Nanobody variants against a dynein light chain

The target was a dynein light chain from Plagiorchiida, a small subunit of the dynein motor complex. Its binding site comprised a strand near the N-terminus, the helix beside it and the adjoining loops.

Target sequence: MGEVSAIVEGCTMNDEMLEEAVAVSSEAMQQFTLNKDIAAYVKREFDKKYDKSWHCVVGRDYGSFVTHETEHFVDFRLEGLAFLLFKTV

Starting nanobody: EVQLVESGGGLVQPGRSLTLSCAASGFTSSNYPMGWYRQAPGKQRELVAAINSGGTKYADSVKGRFTISRDNAKNSIYLQMNSLRPEDTALYYCARLFELRGIPIVRYWGQGTQVTVSS

Modelled complex:
Amino acid sequence: MGEVSAIVEGCTMNDEMLEEAVAVSSEAMQQFTLNKDIAAYVKREFDKKYDKSWHCVVGRDYGSFVTHETEHFVDFRLEGLAFLLFKTV
Amino acid sequence: EVQLVESGGGLVQPGRSLTLSCAASGFTSSNYPMGWYRQAPGKQRELVAAINSGGTKYADSVKGRFTISRDNAKNSIYLQMNSLRPEDTALYYCARLFELRGIPIVRYWGQGTQVTVSS
């Protein structure tokens, strides 16, 4: 109710795409418990909506550094999970 | 370019007061929900207070002690912190919020201002 926030750590997406990333990730967390299944759901939904090829990493504590297409990157936390979502050619 | 600049942090004794300020630029702050978050060492950022056109909200741990306000003429948001406790020690961030299905999304925030309450 405002106590749980999606905390954006880095983002090059427009606001509409960011909103979709958070919505799809929340849906994934409601359906799946394993981080790999959450990541797969998010990646597949983004491939459907925004063309291939998307990649998603989900975990609690990891470092990352990736190359991505311009305006197709987000790194955020939701309910203690970190989501890395980005597109490549 | 959206910018948020926090100020007013410092070292204070327990029971004292401090006012934090947040200068917003690149957008009209009254058009968005705004909030204060804090992060203590080893903890995740947590909402402290939020304000929108419908009112204010506070974390249970600060109700009755902290007050969020805004000054639209200065495009600024404030946090009045009274009766400070050592547990309030944290880096305080001003943030622009967007809510999706009741989930605040925090994309824009400043670098933070440190508040230290020394016992």

Every binding effect described here, like every structure, was computed rather than measured. Each round altered the incumbent, the best design up to that point. Target residues are labelled as such, and all others are the nanobody's, numbered sequentially rather than by an antibody scheme.

1. K57Y+F98N+I103W was predicted to be neutral, so the starting design remained the incumbent. In CDR2, Y57 hydrogen-bonded to target E3. In CDR3, W103 left target S5 for target V4, V22, S26 and L78, while N98 lost the phenylalanine's packing against target E19. Gains and losses may have cancelled.

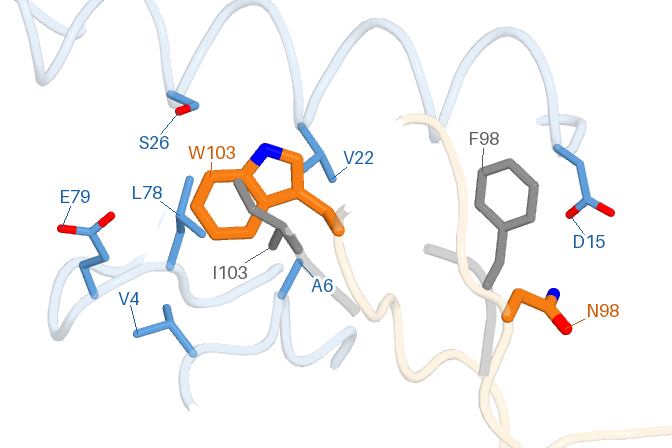
I103W and F98N near target V4, D15, V22 and L78, with old side chains gray, new ones orange and target residues blue. Dashes in these pictures mark polar contacts in a single prediction; the text goes by what most predictions agree on, which may be fewer bonds.

2. R107F ranked worse and was dropped. The arginine had lain against target V8, C11 and L18, hydrogen-bonded to the backbone of target M13 and formed a salt bridge with target D15. Phenylalanine cannot supply those polar bonds, which may explain why the variant could not be placed reliably.

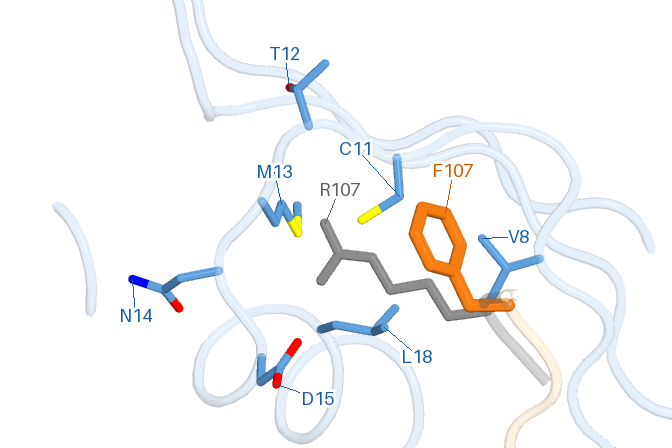
R107F among target V8, C11, M13, D15 and L18.

3. K57M+G102H+V106Y underperformed in silico. V106 had paired its backbone with target A6 and V8 and rested against target I7, whereas K57 and G102 had made little contact. A bulky tyrosine might have disturbed that pairing, but the binding mode was uncertain and no single change could be blamed.

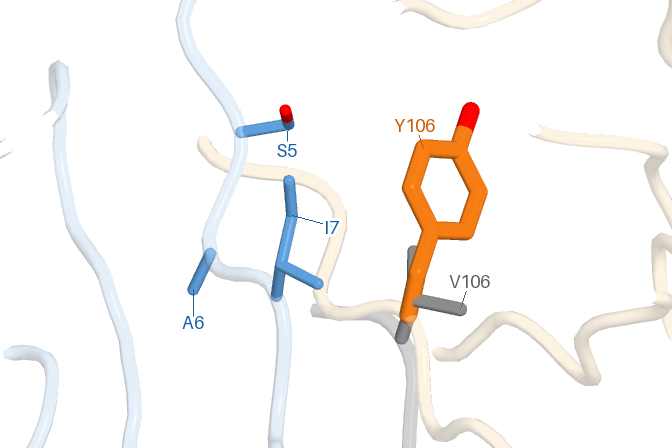
V106Y beside target S5, A6 and I7.

4. With F98H+I105M+R107E, predicted affinity was far lower, and no dependable complex emerged. F98 had touched target E19, and I105 had nestled among target A6, L18, E19 and V22. Besides altering that packing, the round put an acid where arginine had paired with target D15, plausibly causing repulsion.

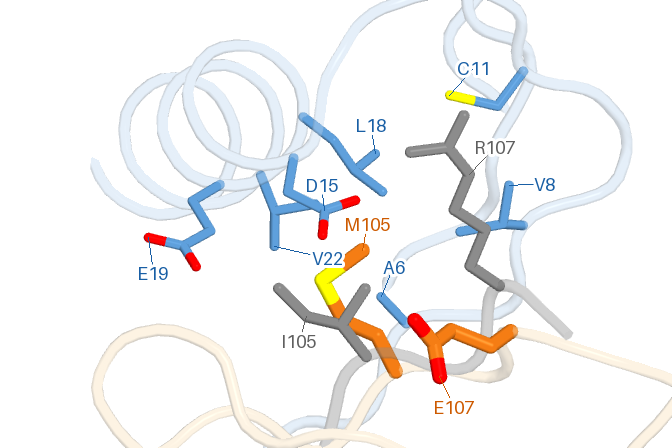
I105M and R107E with target A6, D15, L18, E19 and V22.

5. P104I ranked far better and became the incumbent. Proline had touched target S5 and made a backbone hydrogen bond with target A6. Isoleucine kept that bond, added backbone pairing with target V4 and packed against target M1 and G2. Unlike proline, it has an amide hydrogen to donate, which probably let the pairing extend. A50 and E99 also gained contact with target M1.

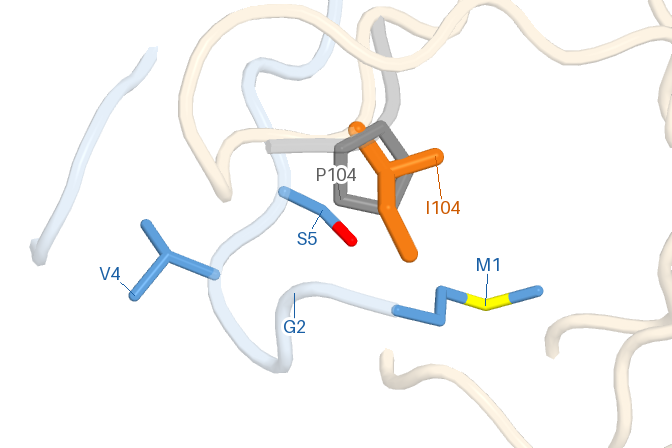
P104I alongside target M1, G2, V4 and S5.

6. I51M+G102Q was predicted to be beneficial, and both changes were carried forward. Where glycine had merely brushed the target's N-terminus, Q102 paired its backbone with target E3 and V4. M51 only grazed target M1, but K57 gained a salt bridge to target E3. The longer pairing may have helped, though neither change was tested alone.

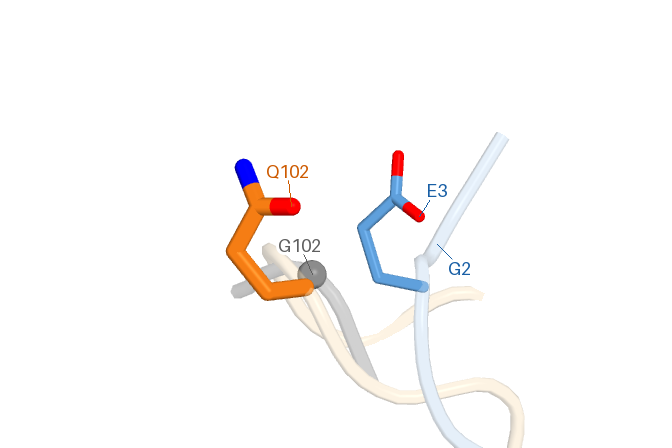
G102Q next to target G2 and E3.

7. Predicted affinity fell with F98Y+I104R+R107Q. Y98 added a hydrogen bond to target E19, and R104 kept its backbone pairing while bonding to target G2 and S5. Q107, however, touched only target V8, and losing the links to target M13 and D15 may have outweighed the additions.

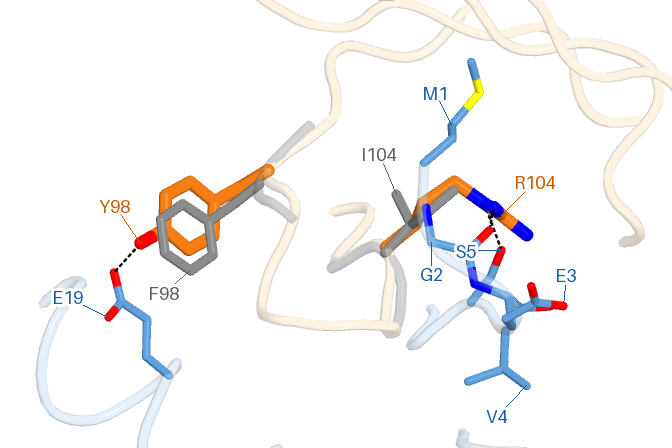
I104R and F98Y with target G2, V4, S5 and E19.

8. F98L ranked level with the incumbent and was not adopted. Leucine leaned on target D15 instead of target E19, and Y108 lost its hydrogen bond to target D15. The aromatic ring therefore appeared dispensable.

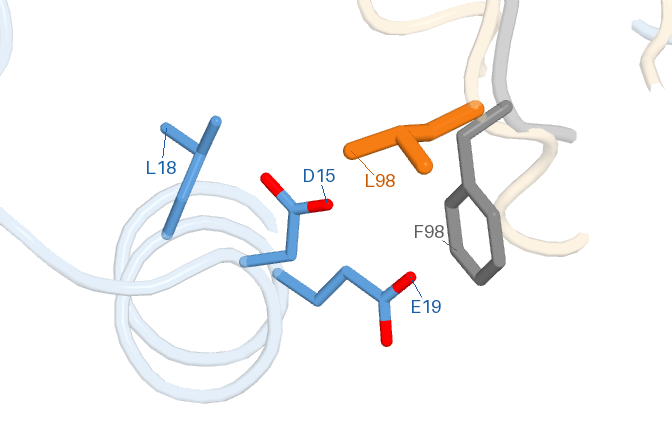
F98L near target D15, L18 and E19.

9. I104K was predicted to be deleterious. Lysine preserved the backbone pairing and formed a salt bridge with target E3, but gave up packing against target M1 and G2. A50 and N52 lost target M1 too. Nonpolar contact around that methionine seemed worth more than the new charge pair.

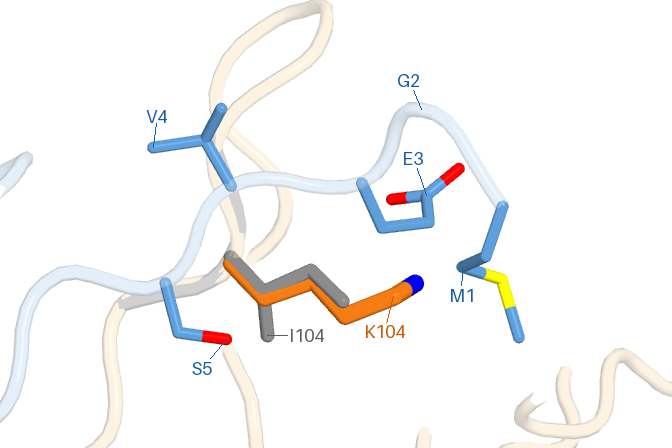
I104K beside target M1, G2 and E3.

10. R96G+L100V+I103V ranked far worse. V100 touched target E19 in place of target V22 and A23, while V103 kept target V22 but lost target V4 and L78. G96 gave up a marginal contact with target D15, and Q102 lost its backbone pairing. Smaller side chains and a flexible glycine may together have loosened CDR3.

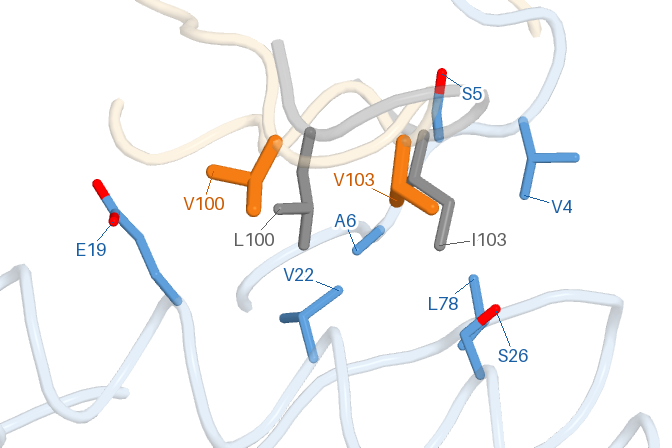
I103V and L100V among target V4, E19, V22 and L78.

11. K57V+R101L+R107Q gave far lower predicted affinity. V57 still touched target M1 but could not form the salt bridge with target E3. Q107 retained target V8 and L18 without the bonds to target M13 and D15, and the backbone pairing of Q102 also disappeared. R101 had scarcely reached the target, so the other changes were likelier causes.

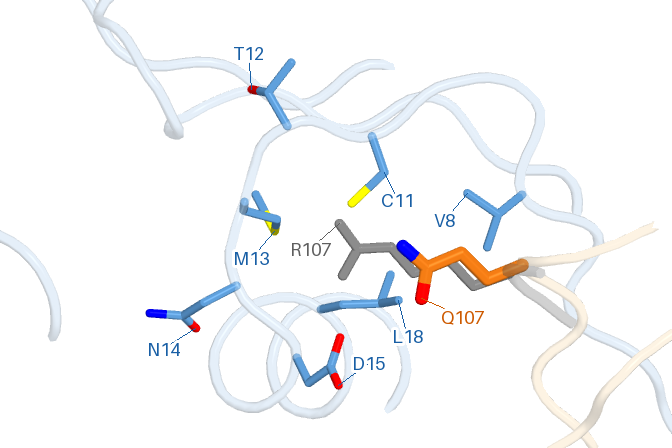
R107Q with target V8, M13, D15 and L18.

12. F98L+Q102G+V106A left the ranking essentially unchanged, and the incumbent stayed. L98 traded target E19 for target D15 and L18. G102 and A106 maintained the existing backbone hydrogen bonds, suggesting that these positions contributed mainly through their main chain.

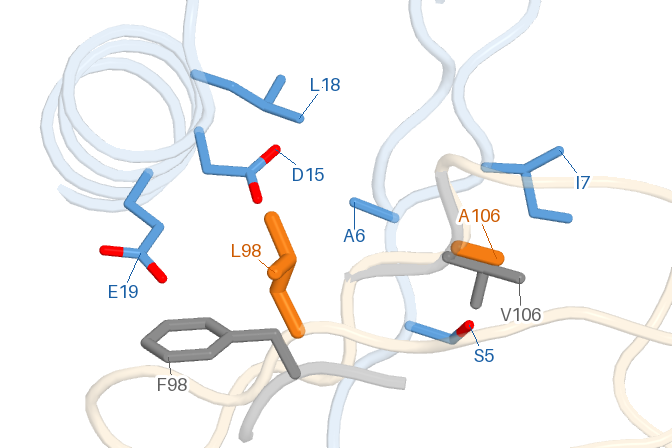
V106A and F98L near target A6, I7, D15 and L18.

13. F98N+Q102R+V106L underperformed the incumbent in silico. N98 replaced packing against target E19 with a hydrogen bond, and backbone pairing survived at 102 and 106. Framework residue Y37, however, lost its packing against target S5 and I7. The larger leucine may have crowded it, although the round did not isolate that change.

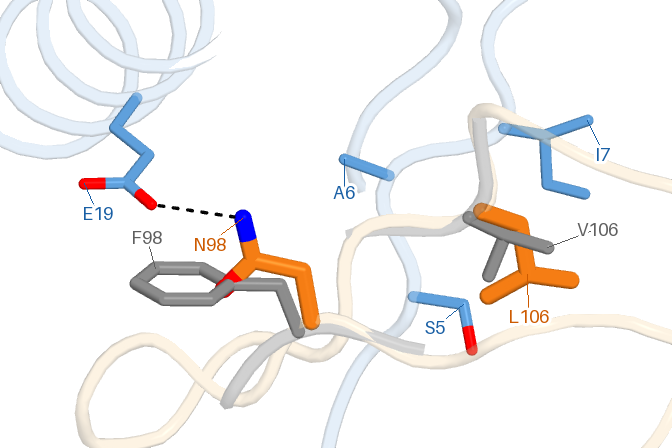
V106L and F98N beside target S5, I7 and E19.

14. R107I was predicted to be strongly deleterious. Isoleucine reached only target V8, forfeiting the packing against target C11 and L18 and the bonds to target M13 and D15. As in round 2, a hydrophobic side chain seemed a poor substitute for arginine's long stem and charged tip.

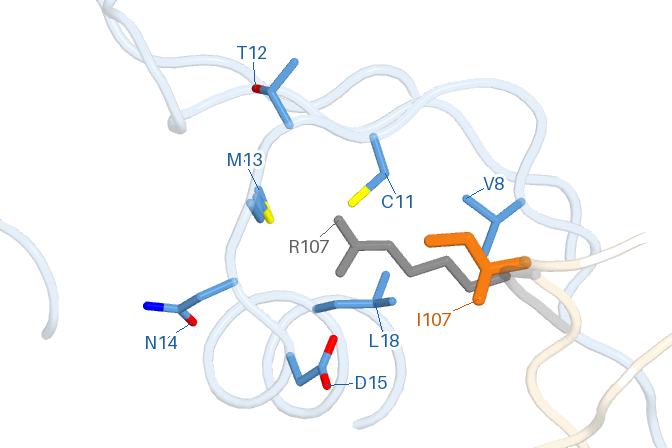
R107I among target V8, C11, M13, D15 and L18.

15. Predicted affinity dropped steeply with I105R. Isoleucine had sat against target L18, E19 and V22 on the helix. The variant had no trustworthy modelled position, but forcing a long, charged side chain into this largely nonpolar spot was probably costly.

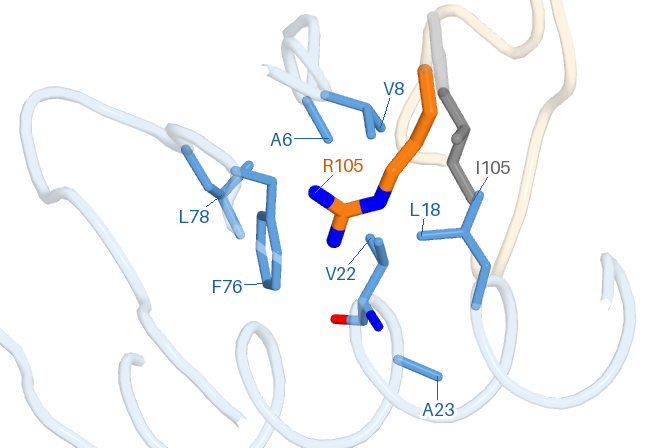
I105R, overlaid on the earlier design's pose, with target A6, V8, L18 and V22.

16. F98Q+Q102G+V106A outperformed the incumbent in silico and replaced it. Where phenylalanine had only packed against target E19, Q98 hydrogen-bonded to it and lay against target D15. G102 and A106 kept their backbone pairing. Round 12 differed only in having L98, so glutamine made the difference in this background, probably because its amide suited the acidic surface.

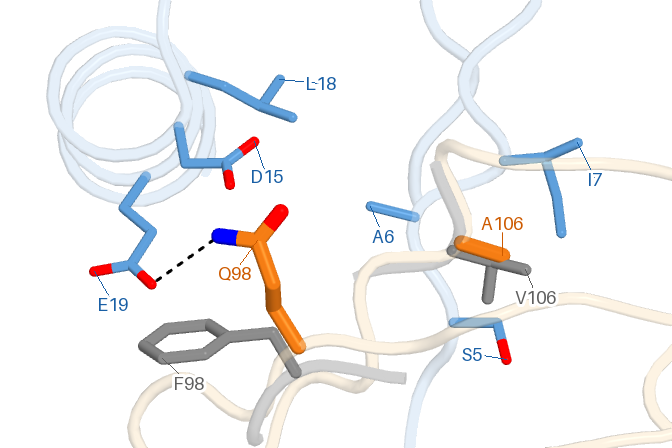
V106A and F98Q with target A6, I7, D15 and E19.

The best design overall came from round 16. It carried I51M+F98Q+P104I+V106A, with position 102 back at glycine, and ranked far better than the start, with a confidently predicted interface.

Final nanobody: EVQLVESGGGLVQPGRSLTLSCAASGFTSSNYPMGWYRQAPGKQRELVAAMNSGGTKYADSVKGRFTISRDNAKNSIYLQMNSLRPEDTALYYCARLQELRGIIIARYWGQGTQVTVSS

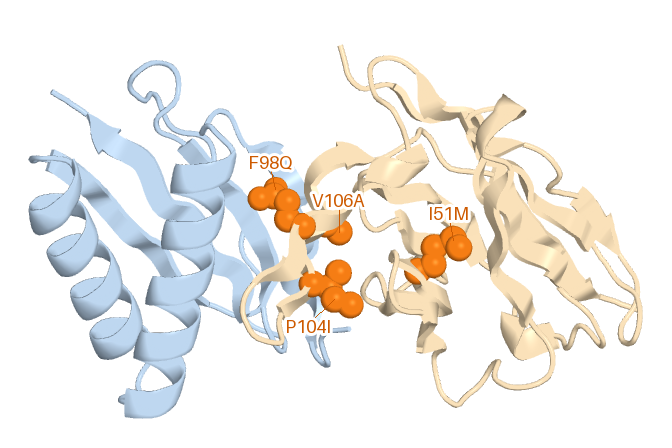
The final complex, with the target pale blue, the nanobody pale orange and side chains differing from the start as orange spheres.

The predictions favored a CDR3 that paired with the target as a strand, with positions 102, 104 and 106 bonding to the backbones of target E3, V4, A6 and V8. Position 104 did best with isoleucine, which offered both a backbone amide hydrogen and nonpolar contact with target M1, while small residues sufficed at 102 and 106. Against the helix, the favored pattern was hydrophobic L100, I103 and I105 around target V22, glutamine at 98 facing target E19, and arginine at 107 reaching target M13 and D15.

The predictions argued against proline or lysine at 104, arginine at 105 and every tested replacement of R107. Larger residues at 106, smaller ones at 96, 100 and 103, and nonpolar ones at 57 also looked unfavorable, though these were tried only in combination.